The binder, an antibody Fv, covered a mixed surface of a VOC family protein from Bacteroidota: one face of a helix, a patch of strands and several surrounding loops, with both charged and hydrophobic side chains on offer. All structures and mutational effects described here came from computation on modelled interfaces, not from experiment.

Target sequence: MEIINCNLTIMVHSLEASIRFYTETLGFTLKHRFGNNWADIEGPGINLGLHPTADEIIQGNNLQIGIRVSDLKKATSDLMEKGLRMQPNKNDQANLNSFCDPDGNILYLIEI

Starting Fv sequence: VH: QVQLTESGPGLVAPSQSLSITCTVSGFSIANRRLHWVRQPPGKGLEWLVVIMQGDFEYYNSALKSRLSISKDNSKSQVFLKMNSLQTDDTAMYYCARGNTLKYWGQGTTLTVSS VL: DIELTQSPATLSVTPGDSVSLSCRASQSVYDVLHWYQQKSHESPRLLIKYAKTLESGIPSRFSGSGSGTDFTLSINSVETEDFGMYFCQQNLLNVYTFGGGTKLEIK

Folding the sequences together gives this model.
Amino acid sequence: MEIINCNLTIMVHSLEASIRFYTETLGFTLKHRFGNNWADIEGPGINLGLHPTADEIIQGNNLQIGIRVSDLKKATSDLMEKGLRMQPNKNDQANLNSFCDPDGNILYLIEI
Amino acid sequence: QVQLTESGPGLVAPSQSLSITCTVSGFSIANRRLHWVRQPPGKGLEWLVVIMQGDFEYYNSALKSRLSISKDNSKSQVFLKMNSLQTDDTAMYYCARGNTLKYWGQGTTLTVSS
Amino acid sequence: DIELTQSPATLSVTPGDSVSLSCRASQSVYDVLHWYQQKSHESPRLLIKYAKTLESGIPSRFSGSGSGTDFTLSINSVETEDFGMYFCQQNLLNVYTFGGGTKLEIK
């Protein structure tokens, strides 16, 4: 078996809102969009696939997306200016802030 | 079969606190969005708060300082607290579930009056 | 929070008329806008999700259109059971807002 690459598939209710979240809000790159059926998103060191679903998305905490930044205060401020609300992790390291994507998947900013 | 049932005190004096309970059946509250929404008599719907997985909470900004939400997964209950009640907090209070608000309880009436 | 403005506040029609209800958002919500019906003494009922998708069990005379900031709920040939309140709602970034509502009443 020869593996070319991998992605993490994210089930979404709104393909458009999720594309904008991962690209315009987070600064990732839209590589390919297939109508309203799929989008390929490329982030630093991660490939995401956005997959629409009509099913209710059941939220879990077993997978999270960690985003490493050089300046947590600036990154937090930049995201808050775009309307994102941060949720402090209850077992927080001082260098970490958490938030959700449109469908409730957990992401966090972590400083170096 | 999904059911949500609100229960509360009915009548409360001004300046006191509200505590109302949503008891659910037919699903687990641990991994669903649970909401509180109110409707003053003859007026529109006002969303108050949601609790999500990881105990993430999002609030109506105008009311955030007076609201809190919590849940007890083992009892299948979601709780709303609201402080410093005034007469304009008189409303029907609903709990609801989902990413869209597909499932609603029947609501419980709160009257704030001397 | 994102504000939703519904117009008109009241719409008086005769059964059989076709109508359109407007919802305007204070900023783009893309397609993350939903429509609800509420009859007297009842809980709200989801009609349309994500601007255009009809909820299961809702009659096909209901339809939704729009994206971004301007949205429309259309009822083709209003029936007597359609009279009541209609609300739009958005939940971009997990914060929910309702519009003020449009009352659909018999002329």

Binder residues carry the prefix H: (heavy chain) or L: (light chain), target residues carry none, and numbering is sequential along each chain. In the starting model, the heavy chain covered the loop from E56 to G60 and the strand residues S98 to C100. The light chain lay over S14 and the helix from E16 to E24, and both chains met R85.

## Variant 1

The model indicated that H:R33->N/L:V32->A greatly weakened the interface with the target. In the starting design, H:R33 in CDR-H1 donated a hydrogen bond to the backbone of P102, while L:V32 in CDR-L1 only grazed S14 and A17. The variant could not be placed on the target with confidence, so its contacts were unknown. Asparagine is much shorter than arginine and may have been unable to reach P102, but the two mutations were not tested separately. The starting design was retained.

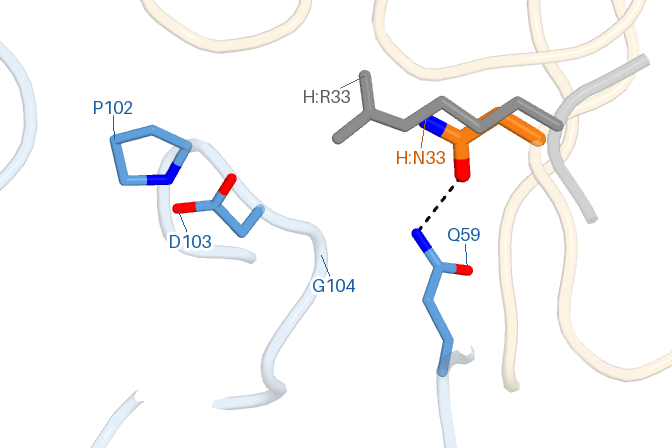
H:R33->N near Q59, P102, D103 and G104, with the old side chain in gray, the new one in orange and target residues in blue. In every panel, a dashed line is a polar contact in that particular model; a bond that most other predictions lack is treated as absent in the text.

## Variant 2

The H:Y58->N/L:L93->Y variant had a higher predicted affinity than the starting design. In CDR-L3, L:L93 had rested against F21, G83 and L84, whereas the tyrosine contacted F21 and P102. Aromatic rings pair well with phenylalanine and proline, which may have favored this arrangement. In CDR-H2, H:Y58 had packed against R85, and the smaller asparagine made only marginal contact with R85 and Q87. H:Q53 also lost its hydrogen bond to the G104 backbone.

The gain could not be assigned to either mutation alone. Both were carried forward, and this variant became the best design so far.

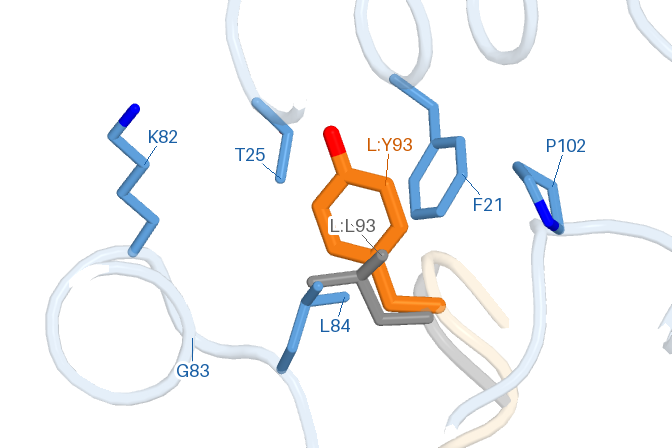
L:L93->Y beside F21, G83, L84 and P102.

## Variant 3

In the computational screen, H:N31->S/H:F56->S was predicted to weaken binding relative to the best design so far. The ring of H:F56 in CDR-H2 had lain across Q87 and the strand residues S98, F99, C100 and I106. Serine kept only Q87, to which it added a hydrogen bond. In CDR-H1, position 31 exchanged packing on I58 for a backbone-to-backbone hydrogen bond with Q59, and neighboring H:R32 gained packing on E56.

The new polar contacts probably did not make up for uncovering a largely nonpolar patch, although either mutation may have contributed. Neither was kept.

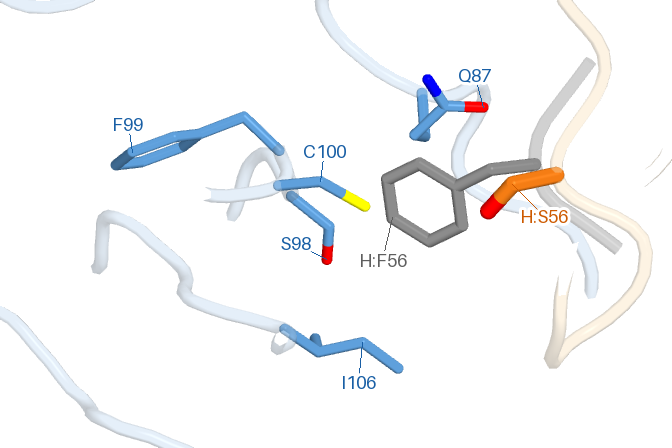
H:F56->S with Q87, S98, F99, C100 and I106.

## Variant 4

Applied alone, H:N31->W was predicted to be detrimental to binding. Both asparagine and tryptophan packed against I58 at this CDR-H1 position, so the much larger side chain found no additional partner. A hydrophobic ring might be expected to suit an isoleucine, and the contacts did not explain the decline. H:N31 was retained.

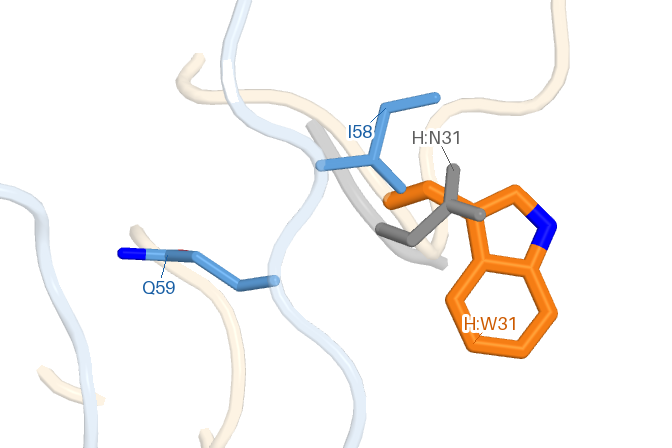
H:N31->W next to I58 and Q59.

## Variant 5

With H:R32->I, the binder underperformed the best design so far in the prediction. H:R32 in CDR-H1 had formed a salt bridge with E56, in a target loop, and isoleucine scarcely reached that residue. The short, branched, uncharged side chain apparently gave up the interaction without supplying another, and the mutation was discarded.

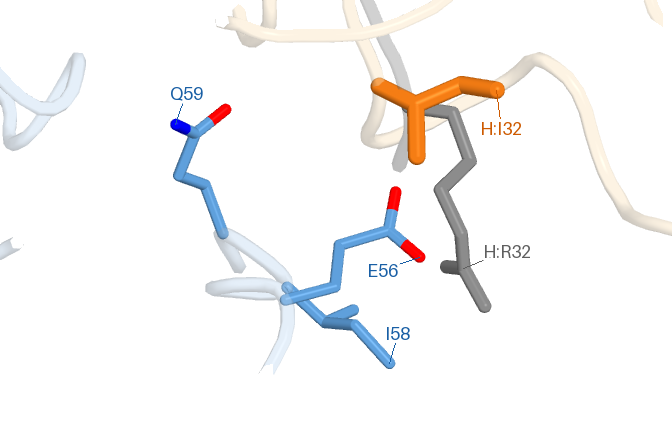
H:R32->I facing E56, I58 and Q59.

## Variant 6

According to the model, H:F56->N/H:N99->T weakened the interface. Like serine before it, asparagine at heavy-chain position 56 touched Q87 but left S98, F99, C100 and I106 uncontacted. In CDR-H3, H:N99 had both packed against H13 and hydrogen-bonded to it, and threonine preserved only the packing. L:Y93 also lost contact with F21.

The result was consistent with a need for a ring over the strands, but the missing bond to H13 was an equally possible contributor. Both mutations were dropped.

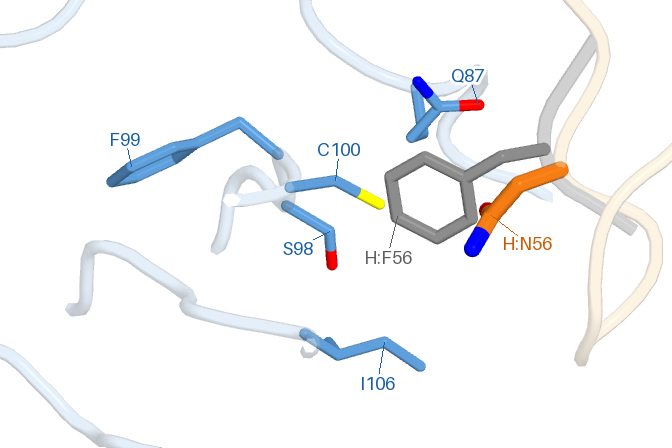
H:F56->N with Q87, S98, F99, C100 and I106.

## Variant 7

The predicted affinity of the H:R32->Y variant was about the same as that of the best design so far. Tyrosine replaced the salt bridge to E56 with packing against E56 and I58, while H:E57 lost its backbone hydrogen bond to Q87.

Taken with the isoleucine result, this suggested that a positive charge was not essential here, provided the side chain was long enough to engage the loop. With no gain, H:R32 stayed in place.

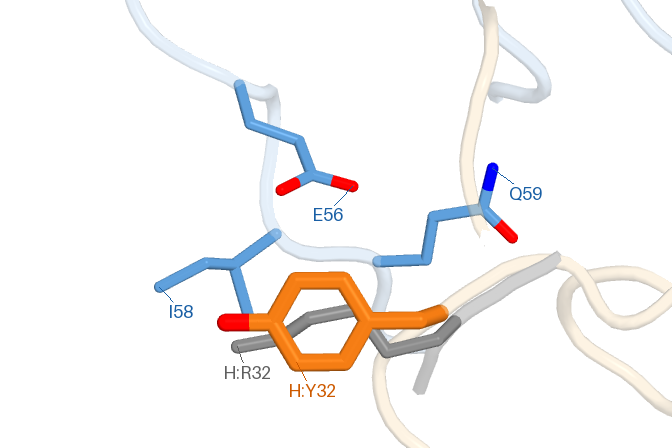
H:R32->Y facing E56, I58 and Q59.

## Variant 8

In the screen, L:Y30->E was predicted to weaken binding. L:Y30 in CDR-L1 lay along the target helix, against E16, A17 and R20. Glutamate kept these contacts and added a salt bridge to R20, but it also brought a negative charge close to E16.

Because this helix face carries both charges, attraction to one residue came with repulsion from another. That repulsion, perhaps together with the loss of the broad ring, probably outweighed the salt bridge. The tyrosine was kept.

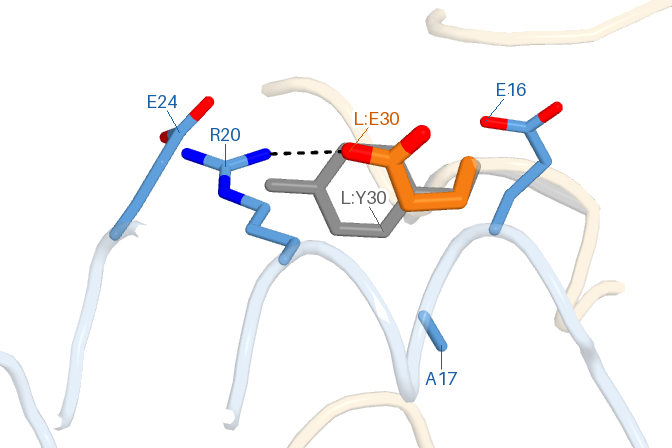
L:Y30->E against E16, A17, R20 and E24.

## Variant 9

L:Y93->W was predicted to be beneficial for binding the target. Tryptophan at this CDR-L3 position kept the tyrosine's contacts with F21 and P102, recovered those the original leucine had made with G83 and L84, and also reached A17.

These residues form a mostly hydrophobic site where the helix meets two loops. The larger, two-ring side chain appeared to span a site that leucine and tyrosine had each only partly covered. As the sole mutation, it accounted for the gain, and it joined H:N58 in the new best design so far.

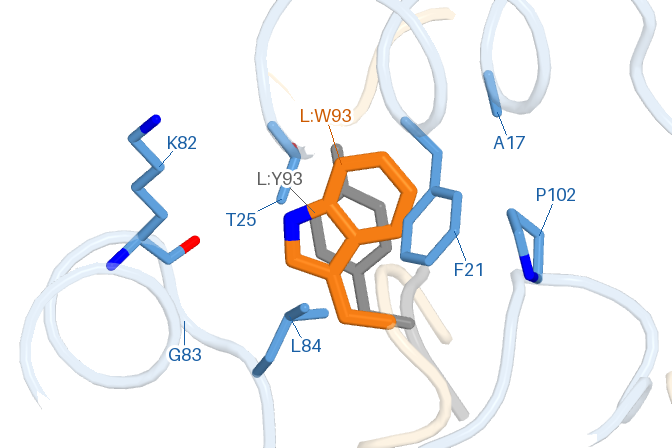
L:Y93->W among A17, F21, G83, L84 and P102.

## Variant 10

Carrying L:D31->N, the binder fell short of the best design so far in modelled binding. Aspartate at this CDR-L1 position hydrogen-bonded to S14, and asparagine did the same. The only contact lost was elsewhere, between H:N58 and R85.

A charged carboxylate generally accepts a hydrogen bond from a hydroxyl more strongly than a neutral amide does, which may have mattered, but the contacts alone did not account for the result. L:D31 was retained.

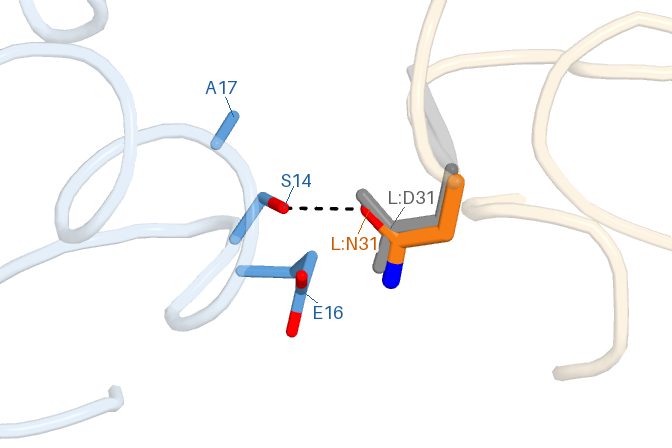
L:D31->N near S14, E16 and A17.

## Variant 11

The model indicated that L:D31->H severely weakened the interface. Histidine lost the hydrogen bond to S14 and remained only in faint contact with it. Nearby, L:Y50 no longer packed on S14 and H:N99 lost its hydrogen bond to H13, while the more distant bond from H:S61 to R85 also disappeared. New hydrogen bonds formed from H:N99 to the I57 backbone and from L:Y30 to R20.

The bulkier ring appeared to disturb the fit around H13 and S14, which would explain a larger penalty than that of asparagine, a residue close to aspartate in size. The mutation was rejected.

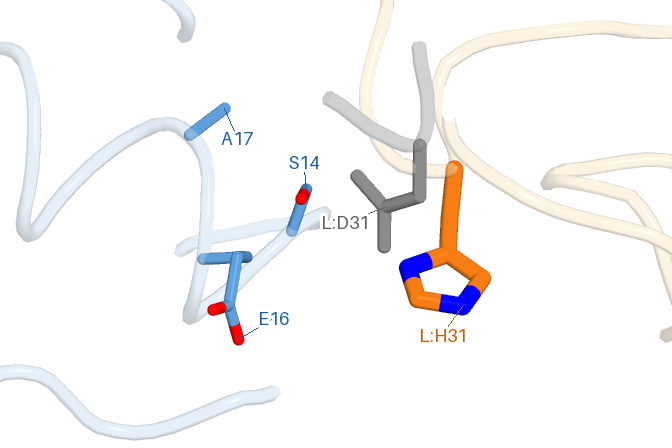
L:D31->H near S14, E16 and A17.

## Variant 12

The H:F56->G/L:D31->T variant had a far lower predicted affinity than the best design so far. No reliable binding arrangement emerged, so new contacts could not be assessed. Glycine removed the ring that had covered Q87 and the strands, and it may also have made CDR-H2 more flexible. Threonine removed the carboxylate that had bonded to S14. Altering contacts on both chains at once plausibly caused the large loss, though the share of each was unknown. Neither mutation was kept.

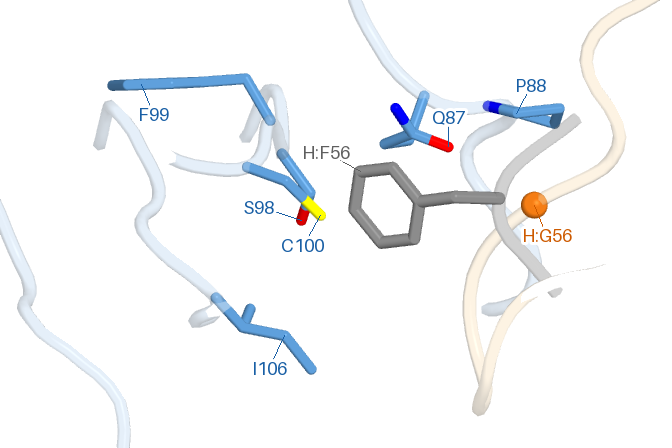
H:F56->G with Q87, S98, F99, C100 and I106.

## Variant 13

Computationally, H:N99->E/L:V95->L was predicted to weaken binding. In CDR-H3, glutamate preserved the hydrogen bond to H13 but lost the packing against it and placed a negative charge near D103. In CDR-L3, leucine packed on R85 as valine had. However, H:S61 lost its hydrogen bond to R85, and H:K64 came close to that like-charged residue.

Repulsion at either site could have contributed, so the two mutations could not be judged separately. Both were discarded.

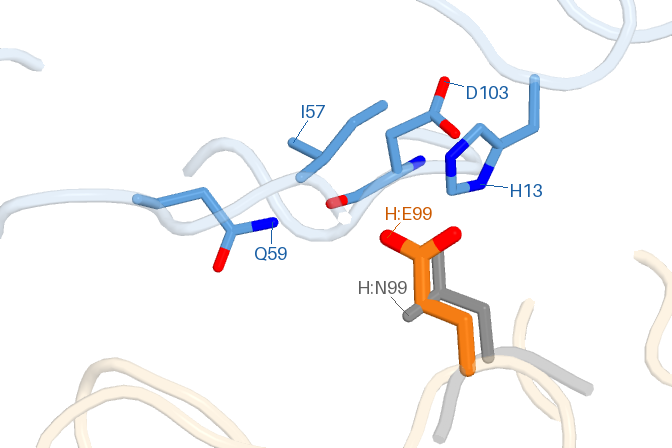
H:N99->E near H13, I57, Q59 and D103.

## Variant 14

Together, H:F56->W/L:V32->S were predicted to be detrimental to binding. Tryptophan still covered Q87, S98, F99 and C100 but missed I106, and its neighbors H:M52 and H:N58 lost their packing on C100 and R85, respectively. In CDR-L1, valine had lightly touched S14 and A17, and serine brushed only A17. L:Y30 gained a hydrogen bond to E24 but lost contact with E16.

The larger ring may have fitted the strand patch less closely than phenylalanine, although an effect of the serine could not be excluded. The variant was set aside.

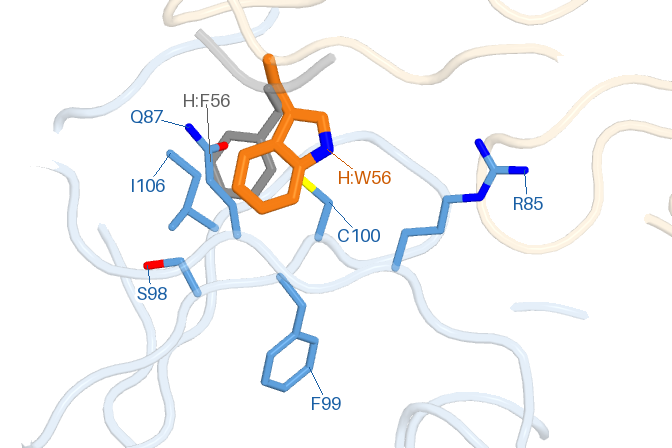
H:F56->W with R85, Q87, S98, F99, C100 and I106.

## Variant 15

With L:Y50->R, the binder was computed to perform less well than the best design so far. L:Y50 in CDR-L2 packed against H13 and S14. Arginine maintained both contacts and added a hydrogen bond to the H13 backbone. At the same time, H:N99 lost its hydrogen bond to H13, and L:W93 lost contact with G83 and L84.

One local bond thus seemed to come at the expense of the fit elsewhere, including the hydrophobic site. L:Y50 was retained.

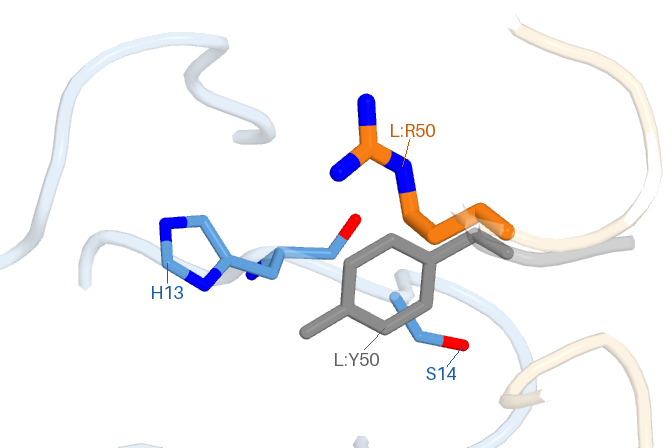
L:Y50->R beside H13 and S14.

## Final design and preferences of the target

The best design overall was variant 9, which differed from the start by H:Y58->N/L:L93->W. It was predicted to bind better than the starting design, and its interface was modelled with confidence.

Final Fv sequence: VH: QVQLTESGPGLVAPSQSLSITCTVSGFSIANRRLHWVRQPPGKGLEWLVVIMQGDFENYNSALKSRLSISKDNSKSQVFLKMNSLQTDDTAMYYCARGNTLKYWGQGTTLTVSS VL: DIELTQSPATLSVTPGDSVSLSCRASQSVYDVLHWYQQKSHESPRLLIKYAKTLESGIPSRFSGSGSGTDFTLSINSVETEDFGMYFCQQNLWNVYTFGGGTKLEIK

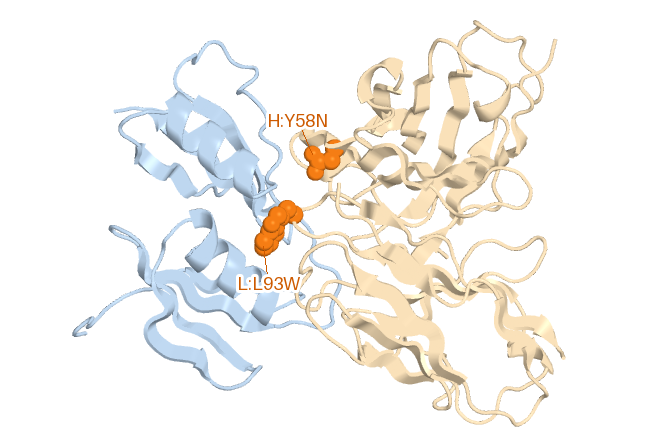
The whole final complex, with the target in pale blue, the binder in pale orange and the side chains that differ from the start as orange spheres.

The predictions favored aromatic side chains matched in size to two largely hydrophobic sites. The clearest case was L:W93, spanning A17, F21, G83, L84 and P102. H:F56 appeared best suited to the strands around F99, C100 and I106, although its smaller and larger replacements were all tested alongside other mutations. Tyrosine was preferred to the charged residues tried at L:Y30, on the helix, and at L:Y50, against H13 and S14.

Among the polar contacts, the predictions favored the compact, acidic L:D31 at S14 and a long side chain facing E56, where H:R32 and tyrosine served about equally. Less direct evidence supported keeping the neutral H:N99 at H13, H:R33 at the P102 backbone and H:N58 beside R85. The salt bridges from H:R97 to E56 and from L:D1 to R85 were present in the final model but were not tested.

The predictions argued against bulky rings in place of H:N31 or L:D31, against acidic side chains near E16 and possibly D103, and against giving up broad packing for a single new hydrogen bond or salt bridge.